The target is a bacterial Appr-1-p processing protein, of which the sequence used here may represent a single domain. The site considered is a mostly helical surface with a mixture of charged, polar and nonpolar side chains, and the binder is a nanobody (VHH).

Target sequence: MKKINYLKGDATNPPTKGNKIITHICNDIGGWGKGFVVAISKKWKQPEKEYREWFKSNENFKLGEIQIVQVETDIWVCNMIAQHKIMTSSNGVPPIRYDALEECLEKLTHKALKLNAEVHMPRIGCGLAGGKWEEIEPIIEKTLLRYDVSVYVYDFE

Starting nanobody sequence: EVQLLESGGGEVQPGGSLRLSCAASGFTFSDYISSWYRQAPGKQREWVSEIQESGTTNYAESVKGRFTISRDNAKNTLYLQMSSLRAEDTAVYYCAKFTIGRREDLSYHWGQGTLVTVKP

Folding the sequences together gives this model.
């Protein structure tokens, strides 16, 4: 089974060749304004545009669903709805939804296999979504890595 | 237990035809995305075709117009009809199912493969 490749750098500028899917966590309320999505929108406008259109249409716009947007010949961006709202609840429940993330990553695994693509991501779910990497890493392992999809996780320099 | 068994491979001349079959047990094909993949010697596995739960079919560009995926729900069998075969179609062909679900242990299941050789 493959291991996650941990790199320093910008997940929106992957250094590898071949087909690449850049993935990140989205909320379920149509918000796109803080965190990694800002870096995406600085480089490509289409992922934000399609996410907002998806929210407006409300066609399968819910936790556990994904949207794949091609931004270059060999690069796609995957919007994964795996976060409920944008703030920790009054009961202390963070926005991250691990079950939804797993469902998103299962769907992403299928897309990656079809495209023969590797997956690039920031430390998804660990910032504003309030998730813990020790909970997220096993989900990546039992989905993407289990099916031999290469995964690159980026830390800032 | 989910099991997938591919058959129908063999040697064929260029321009020839073959029909691959994948017999399934432990699940019902119509409830899943069912796919054919192939792997040529020294190359990465590549997706060939899928049939969705709805019956919608999709094909890799390299095989469009030459390959047809289908399923027989009564026999619980997936098929790949291949025609106009070329040397570059030489590969081990795998049938696969993918479950898009909320159950933690659901994912891809693969068969052992069936070899297709198109003589140069």
């Amino acid at each position: 089974m493959k291991k996650i490749n941990y790199l320093k750098g910008d997940a929106t500028n992957p250094p590898t060749k071949g087909n690449k899917i850049i993935t990140h966590i989205c909320n379920d309320i149509g918000g796109w304004g803080k965190g990694f999505v800002v870096a995406i929108s600085k480089k490509w406008k289409q992922p934000e545009k399609e996410y907002r259109e998806w929210f407006k249409s409300n066609e399968n716009f819910k936790l556990g669903e994904i949207q794949i947007v091609q931004v270059e010949t060999d690069i796609w961006v995957c919007n994964m709805i795996a976060q409920h709202k944008i703030m920790t609840s009054s009961n202390g429940v963070p926005p991250i939804r691990y079950d939804a993330l797993e469902e998103c990553l299962e769907k992403l695994t299928h897309k990656a296999l079809k495209l023969n693509a590797e997956v690039h991501m920031p430390r998804i779910g660990c910032g504003l979504a309030g998730g813990k990497w020790e909970e997220i890493e096993p989900i990546i392992e039992k989905t993407l890595l289990r099916y031999d999809v290469s995964v690159y996780v980026y830390d800032f320099e | 237990e989910v099991q997938l068994l591919e058959s129908g491979g063999g040697e064929v001349q260029p321009g020839g035809s073959l029909r691959l079959s994948c017999a399934a047990s432990g699940f019902t094909f119509s409830d899943y995305i069912s796919s054919w993949y192939r792997q040529a010697p020294g190359k990465q596995r590549e997706w060939v075709s899928e049939i969705q739960e709805s019956g919608t079919t999709n094909y890799a560009e390299s095989v469009k117009g030459r390959f047809t995926i289908s399923r027989d729900n009564a026999k619980n069998t997936l098929y790949l009809q291949m025609s106009s075969l070329r040397a570059e179609d030489t590969a081990v062909y795998y049938c696969a199912k993918f479950t898009i679900g909320r159950r933690e242990d659901l994912s891809y299941h693969w068969g052992q493969g069936t070899l297709v050789t198109v003589k140069p």

Residues are numbered sequentially along each chain, not by an antibody scheme. All structures and effects on binding described here are computed predictions, and none is an experimental observation. Each variant is made from, and compared with, the best design so far. Initially this is the starting design, which cannot be placed on the target with confidence.

The first variant combines I to V at position 33 in CDR1 with F to W at position 98 and T to E at position 99 in CDR3, and is predicted to be damaging. Neither it nor its parent has a reliable binding mode, so contacts cannot explain the result or single out one replacement.

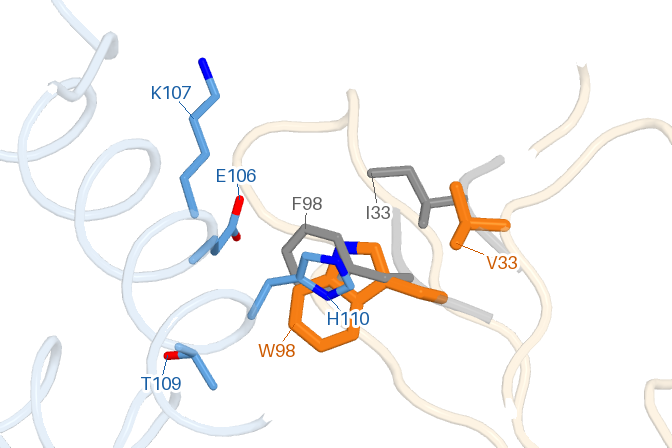
F to W at position 98 and I to V at position 33, with old side chains in gray, new ones in orange and target E106, K107, T109 and H110 in blue. These views use one predicted model apiece and draw its polar contacts as dashes; the text counts only contacts that most of the models share.

Y to W at position 108, in CDR3, is expected to reduce affinity. The replacement enlarges an aromatic side chain, but the nanobody's placement remains uncertain and offers no structural explanation. The starting design is retained.

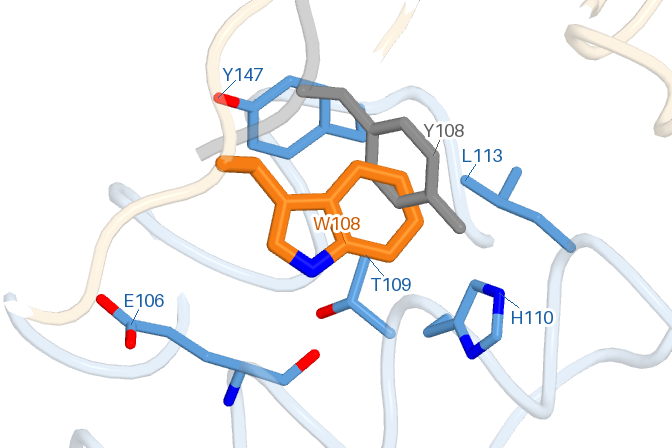
Y to W at position 108, with target E106, T109, H110, L113 and Y147.

With N to E at position 58, in CDR2, predicted binding is greatly improved. The nanobody now adopts a well-defined position, in which E58 forms a salt bridge with target K114. Glutamate is longer than asparagine and carries a negative charge, and its pairing with the lysine plausibly anchors the complex. This variant becomes the best design so far.

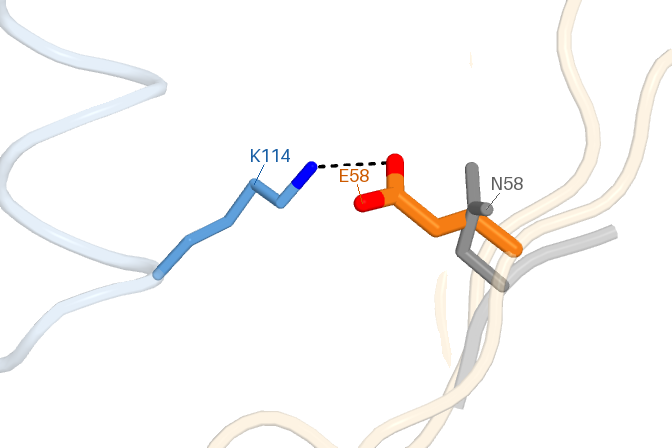
N to E at position 58, with target K114.

F to H at position 98 is predicted to weaken binding severely. The phenylalanine rests against target H110, whereas the histidine variant has no dependable placement. A smaller, more polar ring is probably a poor substitute in this packing role, and F98 is kept.

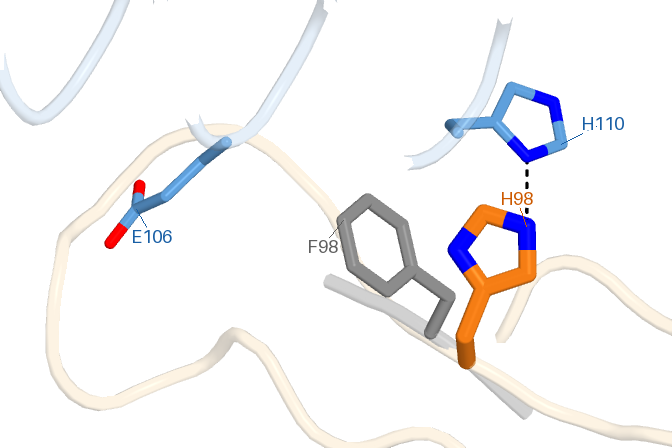
F to H at position 98, with target E106 and H110.

Y to R at position 108 is predicted to be highly damaging. The tyrosine hydrogen-bonds to target H110 and lies against both that residue and L113; with arginine, the defined binding mode is lost. A flexible, charged side chain appears ill suited to this partly nonpolar patch.

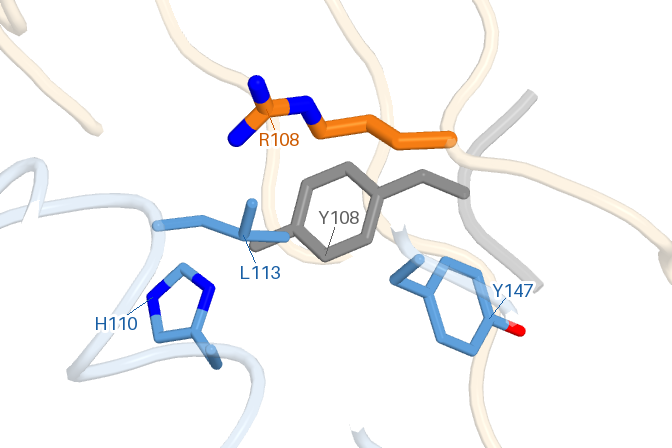
Y to R at position 108, with target H110, L113 and Y147.

After S to W at position 107, in CDR3, predicted binding is essentially unchanged. Serine packs against target Y147, while tryptophan also reaches E106, T109 and T143 and hydrogen-bonds to E106. Elsewhere, binder Y37 meets target L113, and binder D105 gains a backbone hydrogen bond to target R146. However, binder L106 loses its packing with target E106 and its backbone hydrogen bond to Y147. The gains and losses may cancel, and the replacement is not adopted.

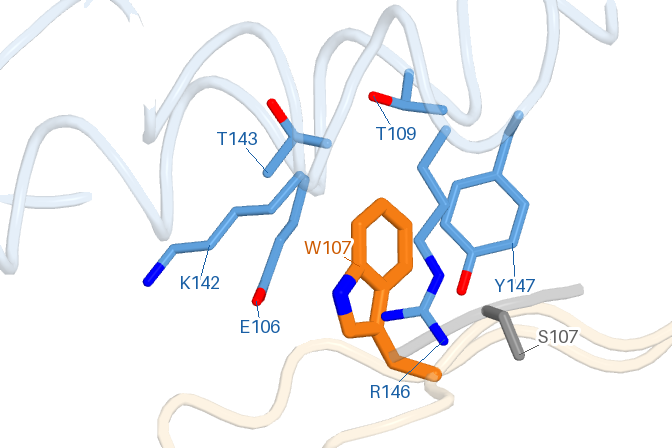
S to W at position 107, with target E106, T109, K142, T143, R146 and Y147.

Y to I at position 108 is expected to enhance affinity. Isoleucine gives up the tyrosine's contacts with target H110 and L113 and settles against Y147, while binder F98 picks up the contact with L113. Given the results with tryptophan and arginine, a compact nonpolar side chain seems to fit best here. The variant becomes the best design so far, even though it brings binder D105 near the similarly charged target E106.

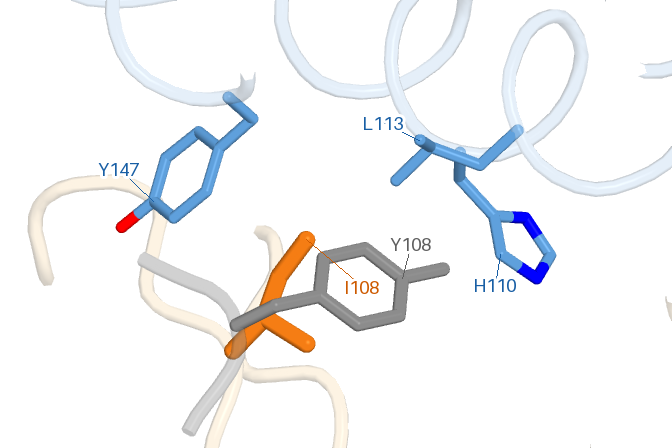
Y to I at position 108, with target H110, L113 and Y147.

With E to W at position 50, in CDR2, the modelled interface deteriorates sharply. The glutamate hydrogen-bonds to target H110 and lies along K114, with which it forms a salt bridge. The tryptophan variant cannot be positioned reliably, probably because a bulky, neutral ring cannot reproduce this polar network. E50 is retained.

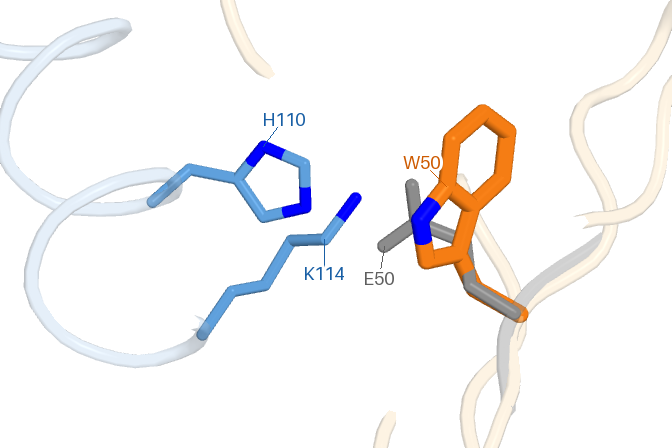
E to W at position 50, overlaid on the earlier design's pose, with target H110 and K114.

A CDR3 variant combining I to F at position 100, E to G at position 104 and S to D at position 107 is predicted to be tolerated, without benefit. Phenylalanine keeps the isoleucine's contacts with target K107 and H110 and adds E106, while binder positions 104 and 107 only graze the target before and after. Binder L106 gains a backbone hydrogen bond to target R146, and binder D105 is no longer close to target E106. These apparent gains bring no net advantage, and the variant is set aside.

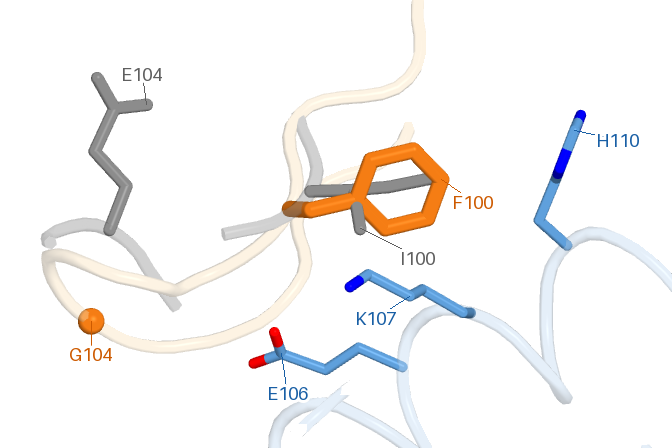
I to F at position 100 and E to G at position 104, with target E106, K107 and H110.

D to S at position 105, in CDR3, is predicted to strengthen binding. The aspartate sits near two negatively charged target residues, E102 and E106, which the neutral serine only brushes. Relief of repulsion is the likely explanation, and the replacement is carried forward.

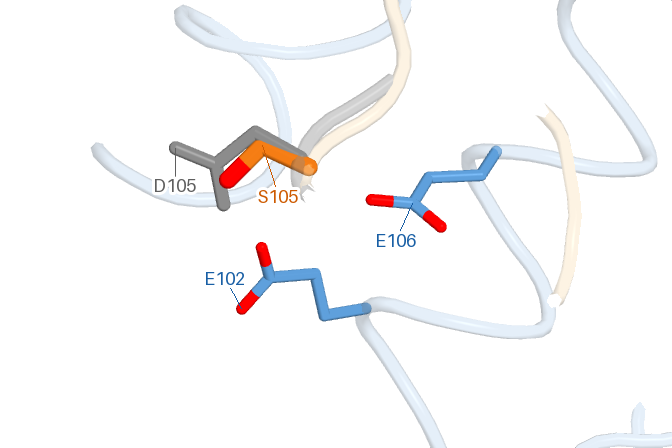
D to S at position 105, with target E102 and E106.

I to L at position 33 leaves predicted binding about the same. Both isomers rest against target H110, suggesting that this contact is indifferent to where the side chain branches. The best design so far is unchanged.

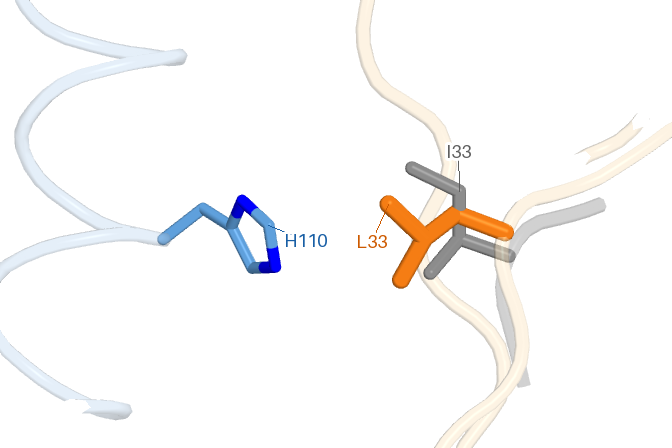
I to L at position 33, with target H110.

On its own, I to F at position 100 is predicted to be neutral. The ring again adds target E106 to the existing contacts with K107 and H110, but isoleucine apparently covers enough of this surface already, and it stays.

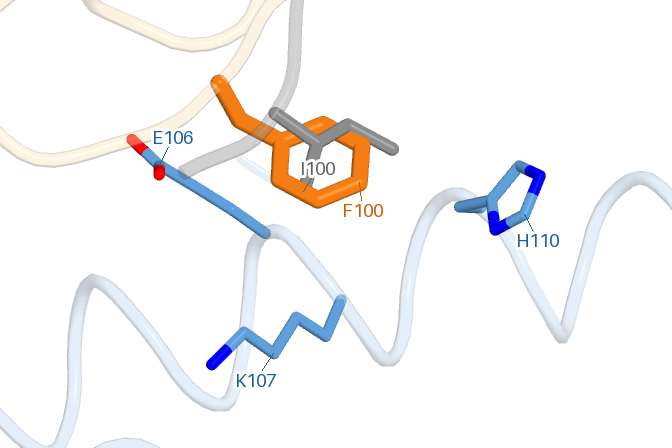
I to F at position 100, with target E106, K107 and H110.

Together, E to F at position 58, E to S at position 104 and S to T at position 107 are expected to reduce affinity markedly. Phenylalanine forfeits the salt bridge to target K114 and makes no lasting contact in return. Position 104 loses a marginal contact with target E106, and position 107 still skims target Y147. The missing salt bridge is the most plausible cause, although this variant does not isolate it.

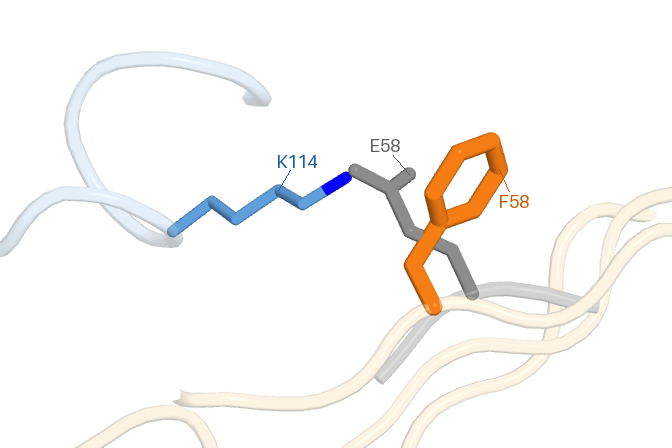
E to F at position 58, with target K114.

With F to Y at position 98, predicted binding is greatly reduced. Phenylalanine contacts both target H110 and L113, whereas tyrosine keeps only H110. The added hydroxyl may be hard to accommodate, and alongside the histidine result this suggests a need for a nonpolar ring.

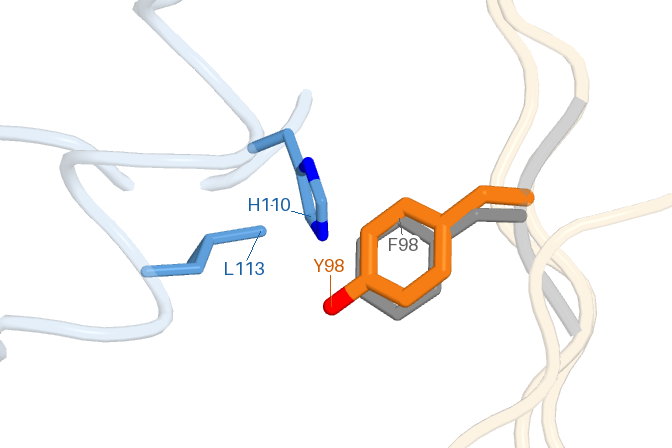
F to Y at position 98, with target H110 and L113.

E to R at position 58 is predicted to be severely damaging. The acidic partner of target K114 is removed, and the nanobody no longer has a clear placement. Arginine would be expected to repel the lysine, consistent with glutamate being preferred to every other residue tried here.

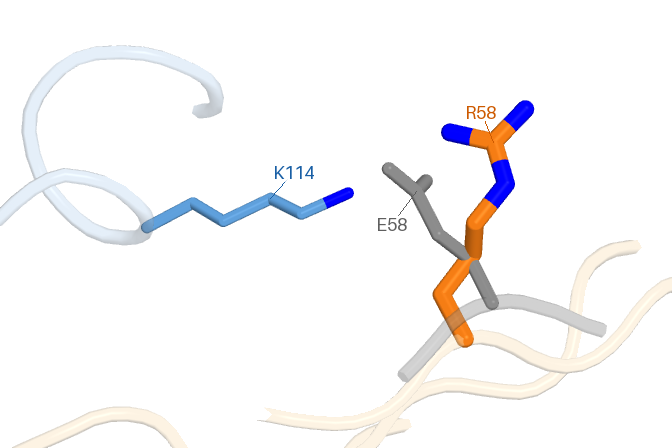
E to R at position 58, with target K114.

When F to V at position 29 in CDR1, I to L at position 33 and S to G at position 105 are combined, the modelled interface improves. Position 29 has no persistent target contact in either form, position 33 stays against target H110, and glycine grazes target E106 but no longer E102. Binder I100 now packs against target E106, to which binder G101 gains a backbone hydrogen bond. In the framework, a backbone hydrogen bond from R45 to target N116 takes the place of a hydrogen bond from Q44. Glycine may let CDR3 settle differently, but although the leucine was neutral alone, the individual contributions cannot be separated. All three replacements are kept.

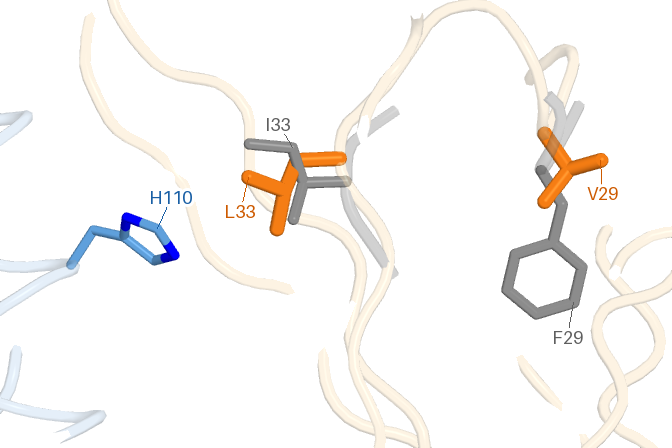
I to L at position 33 and F to V at position 29, with target H110.

This last variant is the best design overall. It differs from the start by V29, L33, E58, G105 and I108, has a confidently modelled interface and is predicted to bind far better.

Final nanobody sequence: EVQLLESGGGEVQPGGSLRLSCAASGFTVSDYLSSWYRQAPGKQREWVSEIQESGTTEYAESVKGRFTISRDNAKNTLYLQMSSLRAEDTAVYYCAKFTIGRREGLSIHWGQGTLVTVKP

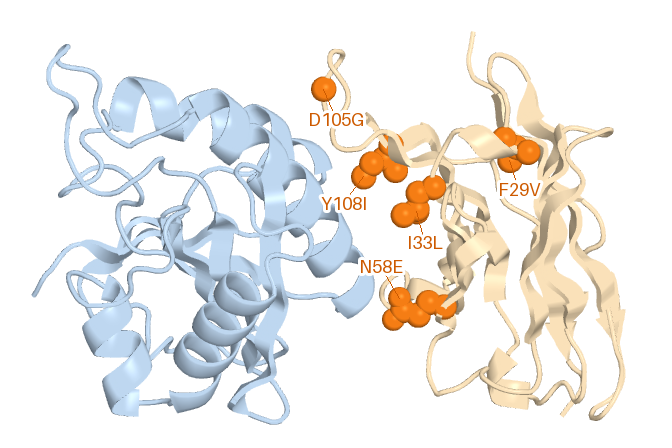
The final complex, with the target in pale blue, the binder in pale orange and side chains that differ from the start as orange spheres.

Against this target, the predictions favor a binder that combines an acidic anchor with nonpolar packing. Glutamates at binder positions 50 and 58 pair with target K114, supported by packing from framework W47. Target H110 takes a hydrogen bond from binder E50 and is surrounded by nonpolar side chains: isoleucine or leucine at position 33, phenylalanine at 98, and isoleucine or phenylalanine at 100. Binder F98 and Y37 cover target L113. Aliphatic residues at binder positions 106 and 108 meet target Y147 through packing and backbone hydrogen bonds, while a small, uncharged residue is preferred at position 105, near target E102 and E106.

The predictions argue against removing either anchoring glutamate, placing a polar ring at position 98, using arginine or tryptophan at 108, or leaving a negative charge at 105. Larger rings at positions 100 and 107 add contacts but bring no expected gain in affinity.